A binder to this site on the Haemophilus influenzae citrate lyase acyl carrier protein had to cover a surface built mostly of β-strands, where acidic, basic and amide side chains lay among hydrophobic ones. Burying such a surface means displacing water from polar groups as well as from carbon.

Target sequence: MKITKVAVAGTLESSDVQVRVQPFDSLDIEINSSVAKQFGEQIEATVREVLAKLGITAAQVIVEDKGALDCVLQARVKAAAMRATDEMINWEAVL

Starting antibody Fv: VH: QVQLQESGPGLVKPSQTLSLTCSFSGFSISTSAYPTGWIRQPSGKGLEWLAYISRKGNARYNPSLKSRLTISKDTSKNQVSLKITSVTAADTAVYFCARNHMGYNDYWGQGTLVTVSS VL: DIQMTQSTSSLSASVGDRVTITCRASQRIDGLLAWYQQKPGKAVKLLIYYASNLGSGVPSRFSGSGSGTDYTLTISSLQQEDFATYFCQQSYSTSYTFGQGTKLEIK

Co-folded model of the target and the binder:
């Protein structure tokens, strides 16, 4: 999957996460979190796993975490990435 | 308290290189995931984005000016610098540094005037 | 590049007035728009991010709205300290662009 435009998913509300995806020549993941010292590596690992499953090898992904559960983080990354492509996505094949 | 302060030469002669420095306090450019960079405003005109540099050192440049711009950072001094080569009168402007958050600038400096004149 | 147009360059109003400033994008920007306040000799201040969200410490008399290509900043009851220039910025592209500004003058 190729990232061709900017997209945002999620909110800055408590227990949510906001994710911005934008085009880039390599993979750059930037995380801001109030719990980054304890969970920053886990948050980044979750983001990398989702991007790998979507076949994304070049993008800038910016994450502002307000204490989201891992499943919410995964959902927001998927939503932002899907909005940031011109490719037609078969959701059944990606699940 | 997040604060940004520009430092610049005031006056630069045509064809020379313009060098600007931004000093940050209240956050770290080495550990915070906020791009930092530069916007300029010619007198009586609109704002023009110049460049941002990410925490990891990845730079983005305004495409119309990219060949003349170099952005860099010095994490030990908590500073970001911009160089503009081969300046002309069109480069006369107030130069702002800023912190970018998710595409918008949540903190700006007060600006520094740079005049390009013989 | 995405061109941002503020059709009004200067606007005069009185304290207590409701003021609306408009911004139009040359293409759809999906609400990825910020509003800034600029006063002479002071740091630029973020007012609104992503079309409608208040920036930190911004008074509730400021609000933003819009979608697609058309966006507005509203000041519900103008105060003396709101004398400034206001400009919009799109972040839908990583080549960020700004509107040319609307100067708000207090009568």
């Amino acid at each position: 999957m190729k990232i061709t435009k900017v997209a945002v998913a999620g909110t800055l509300e408590s227990s949510d996460v906001q994710v911005r995806v934008q085009p880039f020549d390599s993979l750059d993941i930037e995380i801001n979190s109030s719990v980054a010292k304890q969970f920053g590596e886990q948050i980044e690992a979750t983001v990398r796993e989702v991007l790998a499953k979507l076949g994304i090898t070049a993008a800038q992904v910016i994450v502002e975490d307000k204490g989201a559960l891992d499943c919410v983080l995964q959902a927001r990354v998927k939503a932002a990435a899907m909005r940031a492509t011109d490719e037609m996505i078969n959701w059944e094949a990606v699940l | 308290q997040v604060q940004l302060q520009e430092s610049g030469p005031g006056l630069v002669k045509p064809s020379q290189t313009l060098s600007l420095t931004c000093s940050f306090s209240g956050f770290s450019i080495s550990t915070s995931a906020y791009p930092t960079g530069w916007i300029r405003q010619p007198s009586g005109k609109g704002l023009e984005w110049l460049a941002y540099i990410s925490r990891k050192g990845n730079a983005r440049y305004n495409p119309s000016l990219k060949s003349r711009l170099t952005i860099s950072k010095d994490t030990s001094k908590n500073q970001v610098s911009l160089k503009i080569t081969s300046v002309t009168a069109a480069d006369t402007a107030v130069y702002f540094c800023a912190r970018n958050h998710m595409g918008y600038n949540d903190y700006w400096g007060q600006g520094t005037l740079v005049t390009v004149s013989s | 590049d995405i061109q941002m147009t503020q059709s009004t360059s200067s606007l005069s109003a009185s304290v207590g007035d409701r003021v609306t400033i408009t911004c139009r994008a040359s293409q759809r920007i999906d609400g990825l728009l910020a509003w800034y306040q600029q006063k002479p000799g002071k740091a630029v201040k973020l007012l609104i991010y992503y079309a409608s969200n208040l920036g930190s410490g911004v008074p509730s008399r400021f609000s933003g709205s819009g979608s697609g290509t058309d966006y507005t900043l509203t000041i519900s009851s103008l105060q003396q300290e709101d004398f400034a220039t206001y400009f919009c910025q799109q972040s839908y592209s990583t080549s960020y662009t700004f509107g040319q500004g609307t100067k708000l003058e207090i009568k």

All structures and outcomes described here were model predictions, and none was measured. Binder residues are marked HC (heavy chain) or LC (light chain), unmarked residues belong to the target, and numbering is sequential along each chain. Each variant was made from the current lead, initially the starting Fv, and compared with it.

Variant 1 was HC Y34S/N58I/G103E. HC Tyr34 had rested on Asn32, HC Asn58 had contacted Phe24 and hydrogen-bonded to Asp28, and HC Gly103 had grazed Arg20. Carrying these mutations, the modelled complex appeared far less stable. No reliable binding mode emerged, leaving the cause unresolved.

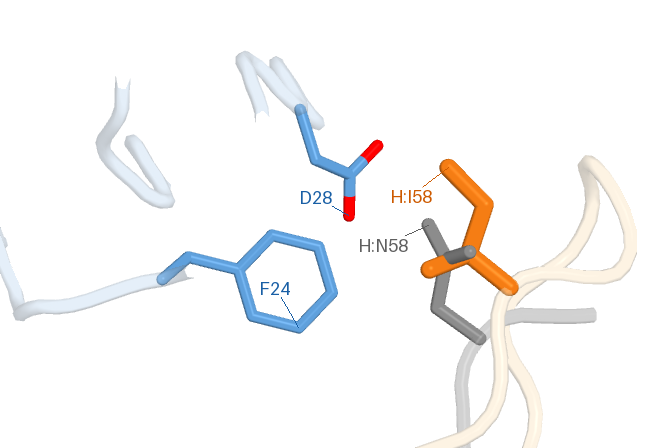
HC N58I is shown with Phe24 and Asp28, the old side chain in gray, the new in orange and target residues in blue. These views use one predicted model apiece and draw its polar contacts as dashes; some don't hold up in repeat predictions, and the text doesn't count them.

Variant 2 combined HC S54H/N58L with LC Y49M. HC Ser54 had lightly touched Asp28, Glu30 and Gln60, HC Asn58 had engaged Phe24 and Asp28, and framework LC Tyr49 had leaned on Leu12. The prediction: essentially unchanged binding, so the lead stayed. HC His54 hydrogen-bonded to Glu30 and Gln60, HC Leu58 offered only packing, LC Met49 left Leu12, and HC Arg55 lost its salt bridge. Gains and losses plausibly cancelled.

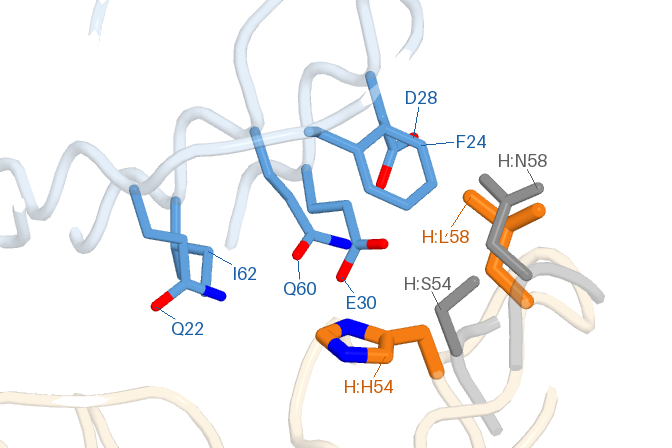
HC S54H/N58L is shown with Phe24, Asp28, Glu30 and Gln60.

Variant 3, HC R55Y/M102Q, replaced an arginine salt-bridged to Glu30 and a CDR-H3 methionine lying against Gln18, Val19, Arg20 and Ile62. Interaction was predicted to be strongly disfavoured. Both new residues hydrogen-bonded to target backbone, but this probably could not repay the lost charge pair and hydrophobic packing.

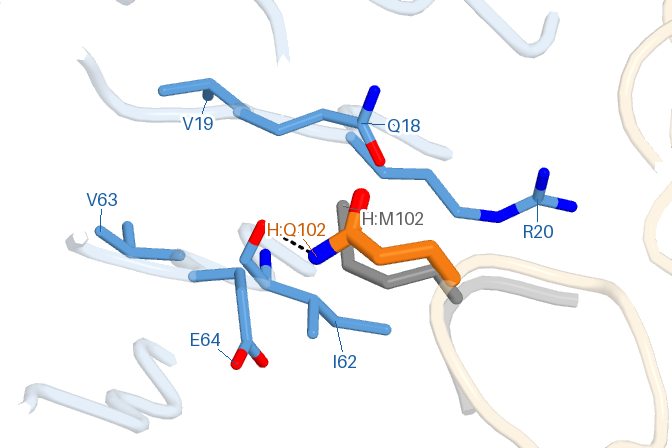
HC M102Q is shown with Gln18, Val19, Arg20, Ile62 and Glu64.

Variant 4 joined HC Y34L/K56N to LC T94H. HC Tyr34 had contacted Asn32, and LC Thr94 Gln22; HC Lys56 had bonded to the Ile29 backbone and touched Glu30, near the like-charged Arg48. As a result of the mutations, much predicted affinity was lost. The Fv could not be placed with certainty, so contacts offered no explanation.

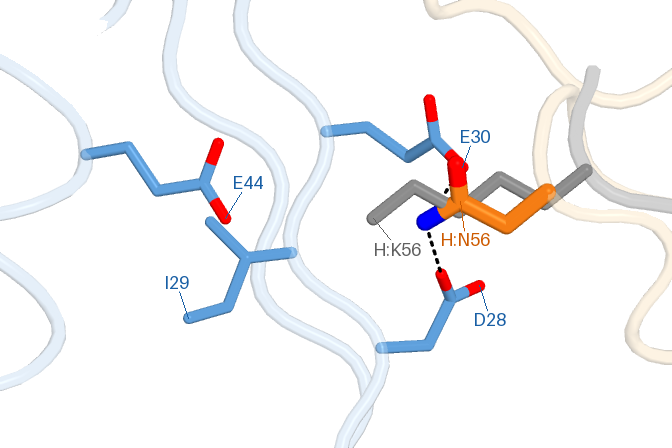
HC K56N is shown with Asp28, Ile29, Glu30 and Glu44.

Variant 5, HC S32G/P35F, altered CDR-H1, where the serine had brushed Asn32 and the proline had lacked a steady partner. The modelled complex appeared more stable, and this variant became the current lead. HC Gly32 remained peripheral, whereas HC Phe35 settled against Gln60 and Ile62, suggesting that its ring buried previously unused surface.

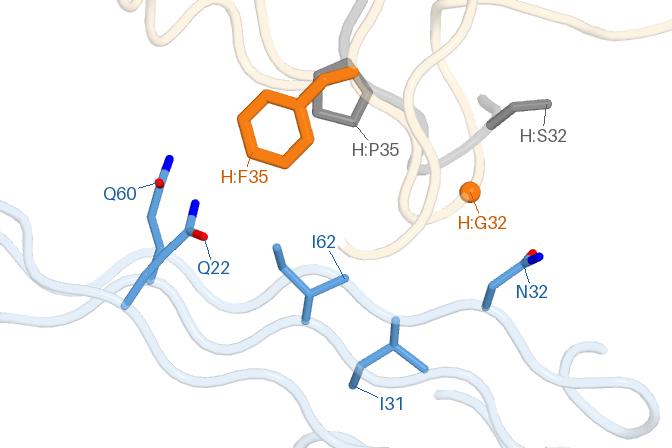
HC S32G/P35F is shown with Asn32, Gln60 and Ile62.

Variant 6, HC G32S, restored serine where glycine had skimmed Asn32. It was a slightly better predicted binder and was carried forward. The serine also made little contact, although HC Lys56 gained a salt bridge to Glu44. With only HC P35F now differing from the start, the earlier gain could be assigned to the phenylalanine.

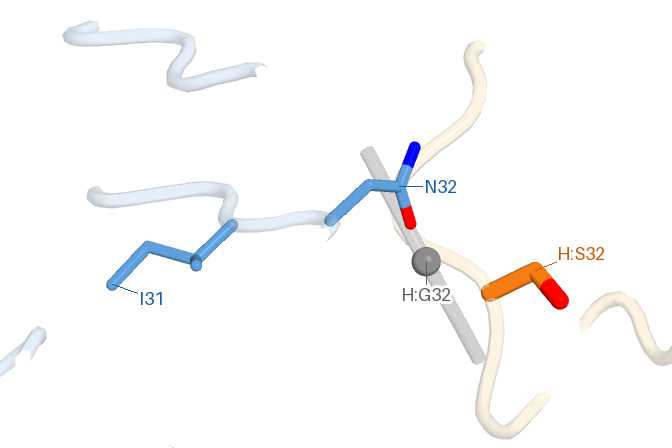
HC G32S is shown with Ile31 and Asn32.

Variant 7 comprised HC S54K/R60N and LC T94L. HC Ser54 had hydrogen-bonded to Asp28 and Glu30, and HC Arg60 to Gln60 and the Pro23 backbone; LC Thr94 had contacted Gln22. Computed interaction was heavily disfavoured. HC Lys54 paired with Asp28 and LC Leu94 retained Gln22, but HC Asn60 hardly reached the target and HC Phe35 lost Gln60. The new salt bridge apparently did not offset the surrounding losses.

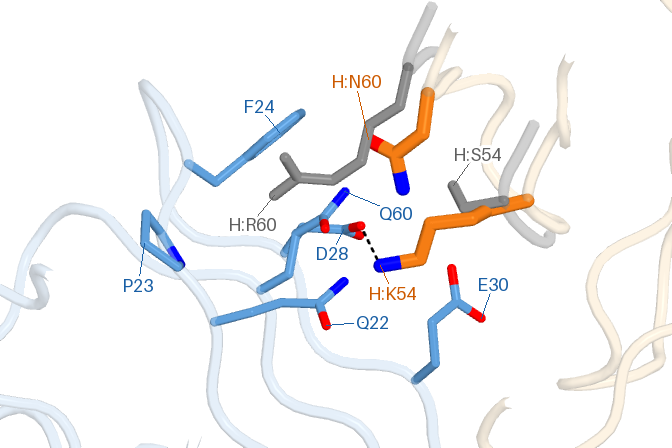
HC S54K/R60N is shown with Pro23, Asp28, Glu30 and Gln60.

Variant 8 was HC F35K/R60L/Y104F. The phenylalanine had covered Gln60 and Ile62, the arginine had bonded to Pro23 and Gln60, and the tyrosine had grazed Leu12. Predicted affinity fell sharply. HC Leu60 met Phe24, HC Phe104 had no steady contact, and HC Lys35 sat near Arg20. Exchanging aromatic packing for charge repulsion was a likely contributor, though it was not isolated.

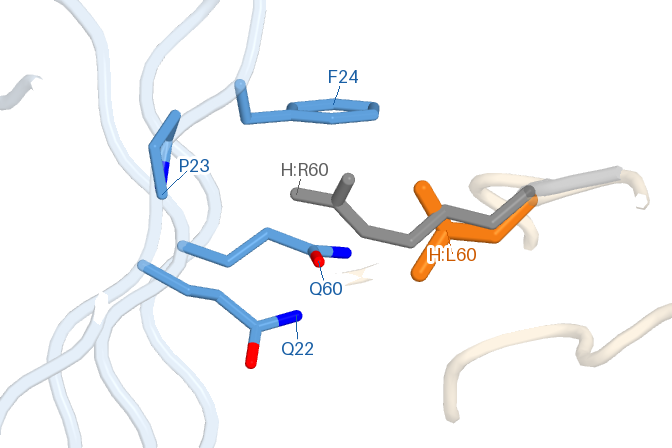
HC R60L is shown with Gln22, Pro23, Phe24 and Gln60.

Variant 9, LC S91W, replaced a CDR-L3 serine that had hydrogen-bonded to Arg20 through both backbone and side chain. Carrying it, the modelled complex appeared much less stable. Only the backbone bond survived, and LC Tyr49 and LC Tyr50 lost their packing against Leu12 and Gln18, respectively. LC Asp30 gained a salt bridge to Arg83, but the bulky indole may have unseated the light chain.

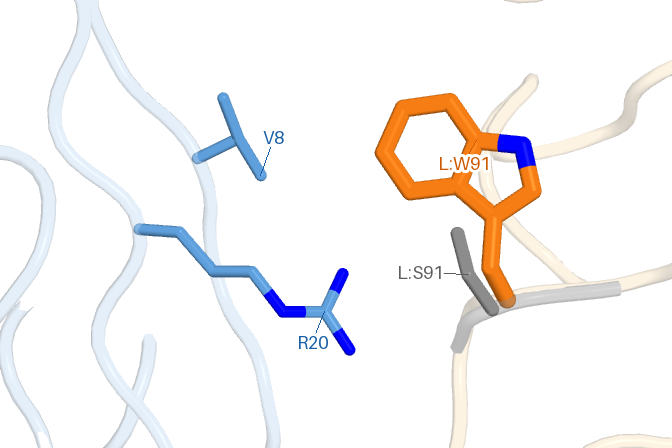
LC S91W is shown with Val8 and Arg20.

Variant 10 was HC A33V/R60S. The alanine had fitted against Glu30 and Ile31, its backbone bonded to Asn32, while the arginine had held Pro23 and Gln60. The prediction: a far worse binder. HC Val33 merely packed against Asn32, HC Ser60 scarcely touched Phe24, and HC Ser54 and HC Lys56 lost contacts with Glu30. The branched valine may have crowded the strand while the serine left a gap.

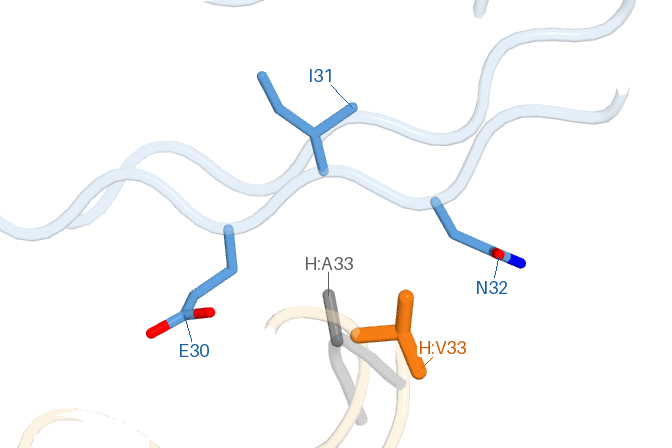
HC A33V is shown with Glu30, Ile31 and Asn32.

Variant 11 combined HC R55H/M102A with LC Y50N. HC Arg55 had paired with Glu30, HC Met102 had spanned Gln18, Val19, Arg20 and Ile62, and LC Tyr50 had covered Val8 and Gln18. Interaction was predicted to be strongly disfavoured. No dependable arrangement was found, so lost packing remained only a possible cause.

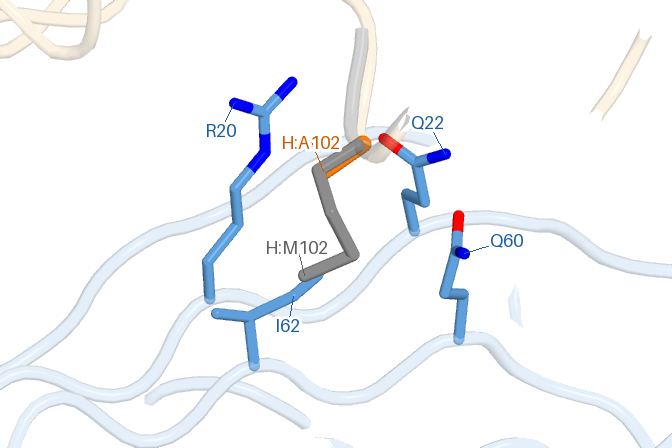
HC M102A is shown with Arg20, Gln22, Gln60 and Ile62, the old binder laid onto the new pose.

Variant 12 paired HC Y34Q with LC Y92Q, replacing tyrosines in faint contact with Asn32 and with Lys5 and Val6, respectively. Predicted affinity was neither appreciably gained nor lost, and the lead was retained. HC Gln34 stayed marginal, LC Gln92 bonded to the Val6 backbone, and HC Ala33 lost its bond to Asn32. Neither ring seemed essential.

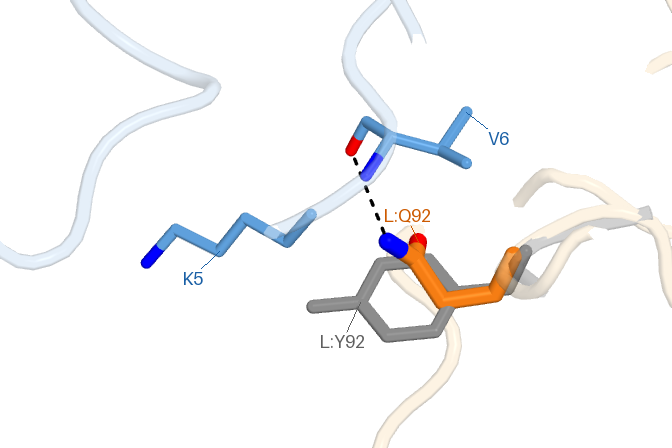
LC Y92Q is shown with Lys5 and Val6.

Variant 13 comprised HC R55G/R60L and LC S91F. HC Arg55 had paired with Glu30, HC Arg60 had bonded to Pro23 and Gln60, and LC Ser91 to Arg20. The modelled complex appeared more stable, making this the current lead. HC Leu60 lay against Phe24 and Gln60, and LC Phe91 kept the backbone bond to Arg20. HC Gly55 barely reached Glu30, which gained hydrogen bonds from HC Ser32 and the HC Ala33 backbone. These bonds and the leucine packing may have compensated for the arginines, but no mutation could be credited alone, and HC R60L had also occurred in the much poorer variant 8.

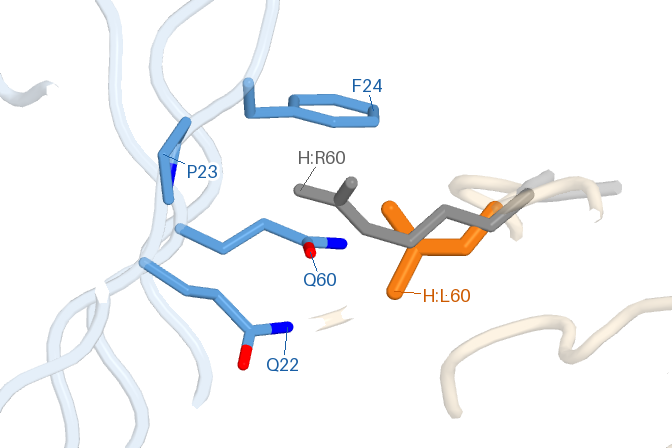
HC R60L is shown with Gln22, Pro23, Phe24 and Gln60.

Variant 14 joined HC Y104I to LC Y50L. HC Tyr104 had brushed Leu12, and LC Tyr50 had packed against and hydrogen-bonded to Gln18. Predicted binding was about the same, and neither mutation was kept. HC Ile104 lacked steady contact and LC Leu50 only skimmed Gln18, while HC Met102 gained Val63. The tyrosine contacts were apparently modest or replaceable.

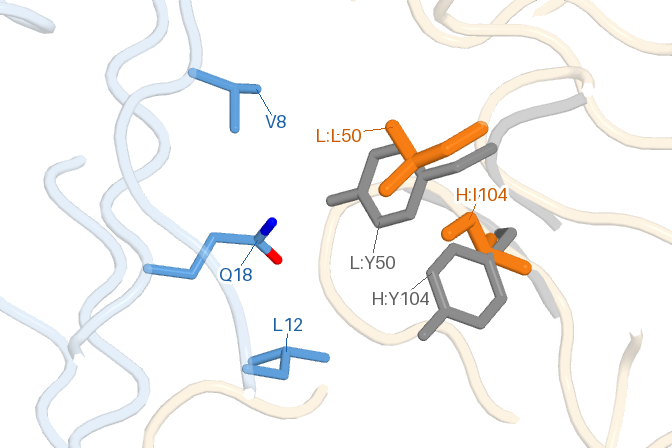
LC Y50L and HC Y104I are shown with Val8, Leu12 and Gln18.

Variant 15, LC Y92G, removed a ring that had lightly touched Val6. Computed interaction was essentially unaffected, and the lead stood. The glycine still grazed Val6, and small contact changes elsewhere seemed to balance, again suggesting a dispensable side chain.

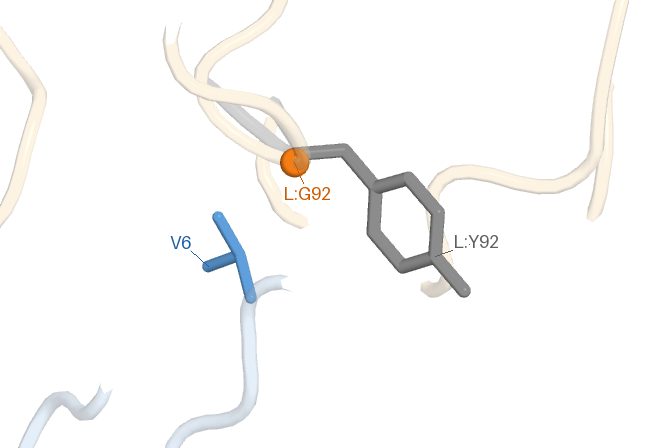
LC Y92G is shown with Val6.

The best design overall was variant 13, carrying HC P35F/R55G/R60L and LC S91F. It was predicted to bind far better than the starting Fv, through a confidently modelled interface.

Final sequence: VH: QVQLQESGPGLVKPSQTLSLTCSFSGFSISTSAYFTGWIRQPSGKGLEWLAYISGKGNALYNPSLKSRLTISKDTSKNQVSLKITSVTAADTAVYFCARNHMGYNDYWGQGTLVTVSS VL: DIQMTQSTSSLSASVGDRVTITCRASQRIDGLLAWYQQKPGKAVKLLIYYASNLGSGVPSRFSGSGSGTDYTLTISSLQQEDFATYFCQQFYSTSYTFGQGTKLEIK

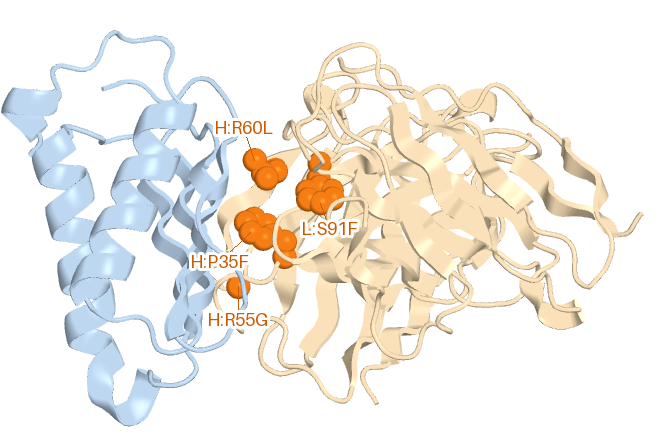
The whole final complex is shown with the target in pale blue, the binder in pale orange and side chains differing from the start as orange spheres.

The predictions most clearly favoured an aromatic ring at HC 35, against Gln60 and Ile62. They also favoured designs retaining a small HC Ala33 beside the target strand and a long, nonpolar HC Met102 across Gln18, Arg20 and Ile62, although neither was mutated alone. In the best model, hydrogen bonds met the acidic residues: HC Ser32, Ala33, Ser54 and Lys56 served Glu30, HC Asn58 served Asp28, and HC His101 served Glu64. Glycine at HC 55, leucine at HC 60 near Phe24, and phenylalanine at LC 91 with its backbone bonded to Arg20 were favoured as a set, while LC 92 tolerated change. The predictions disfavoured tryptophan at LC 91, along with combinations placing lysine at HC 35, valine at HC 33, a short polar residue at HC 60, or a small or polar one at HC 102.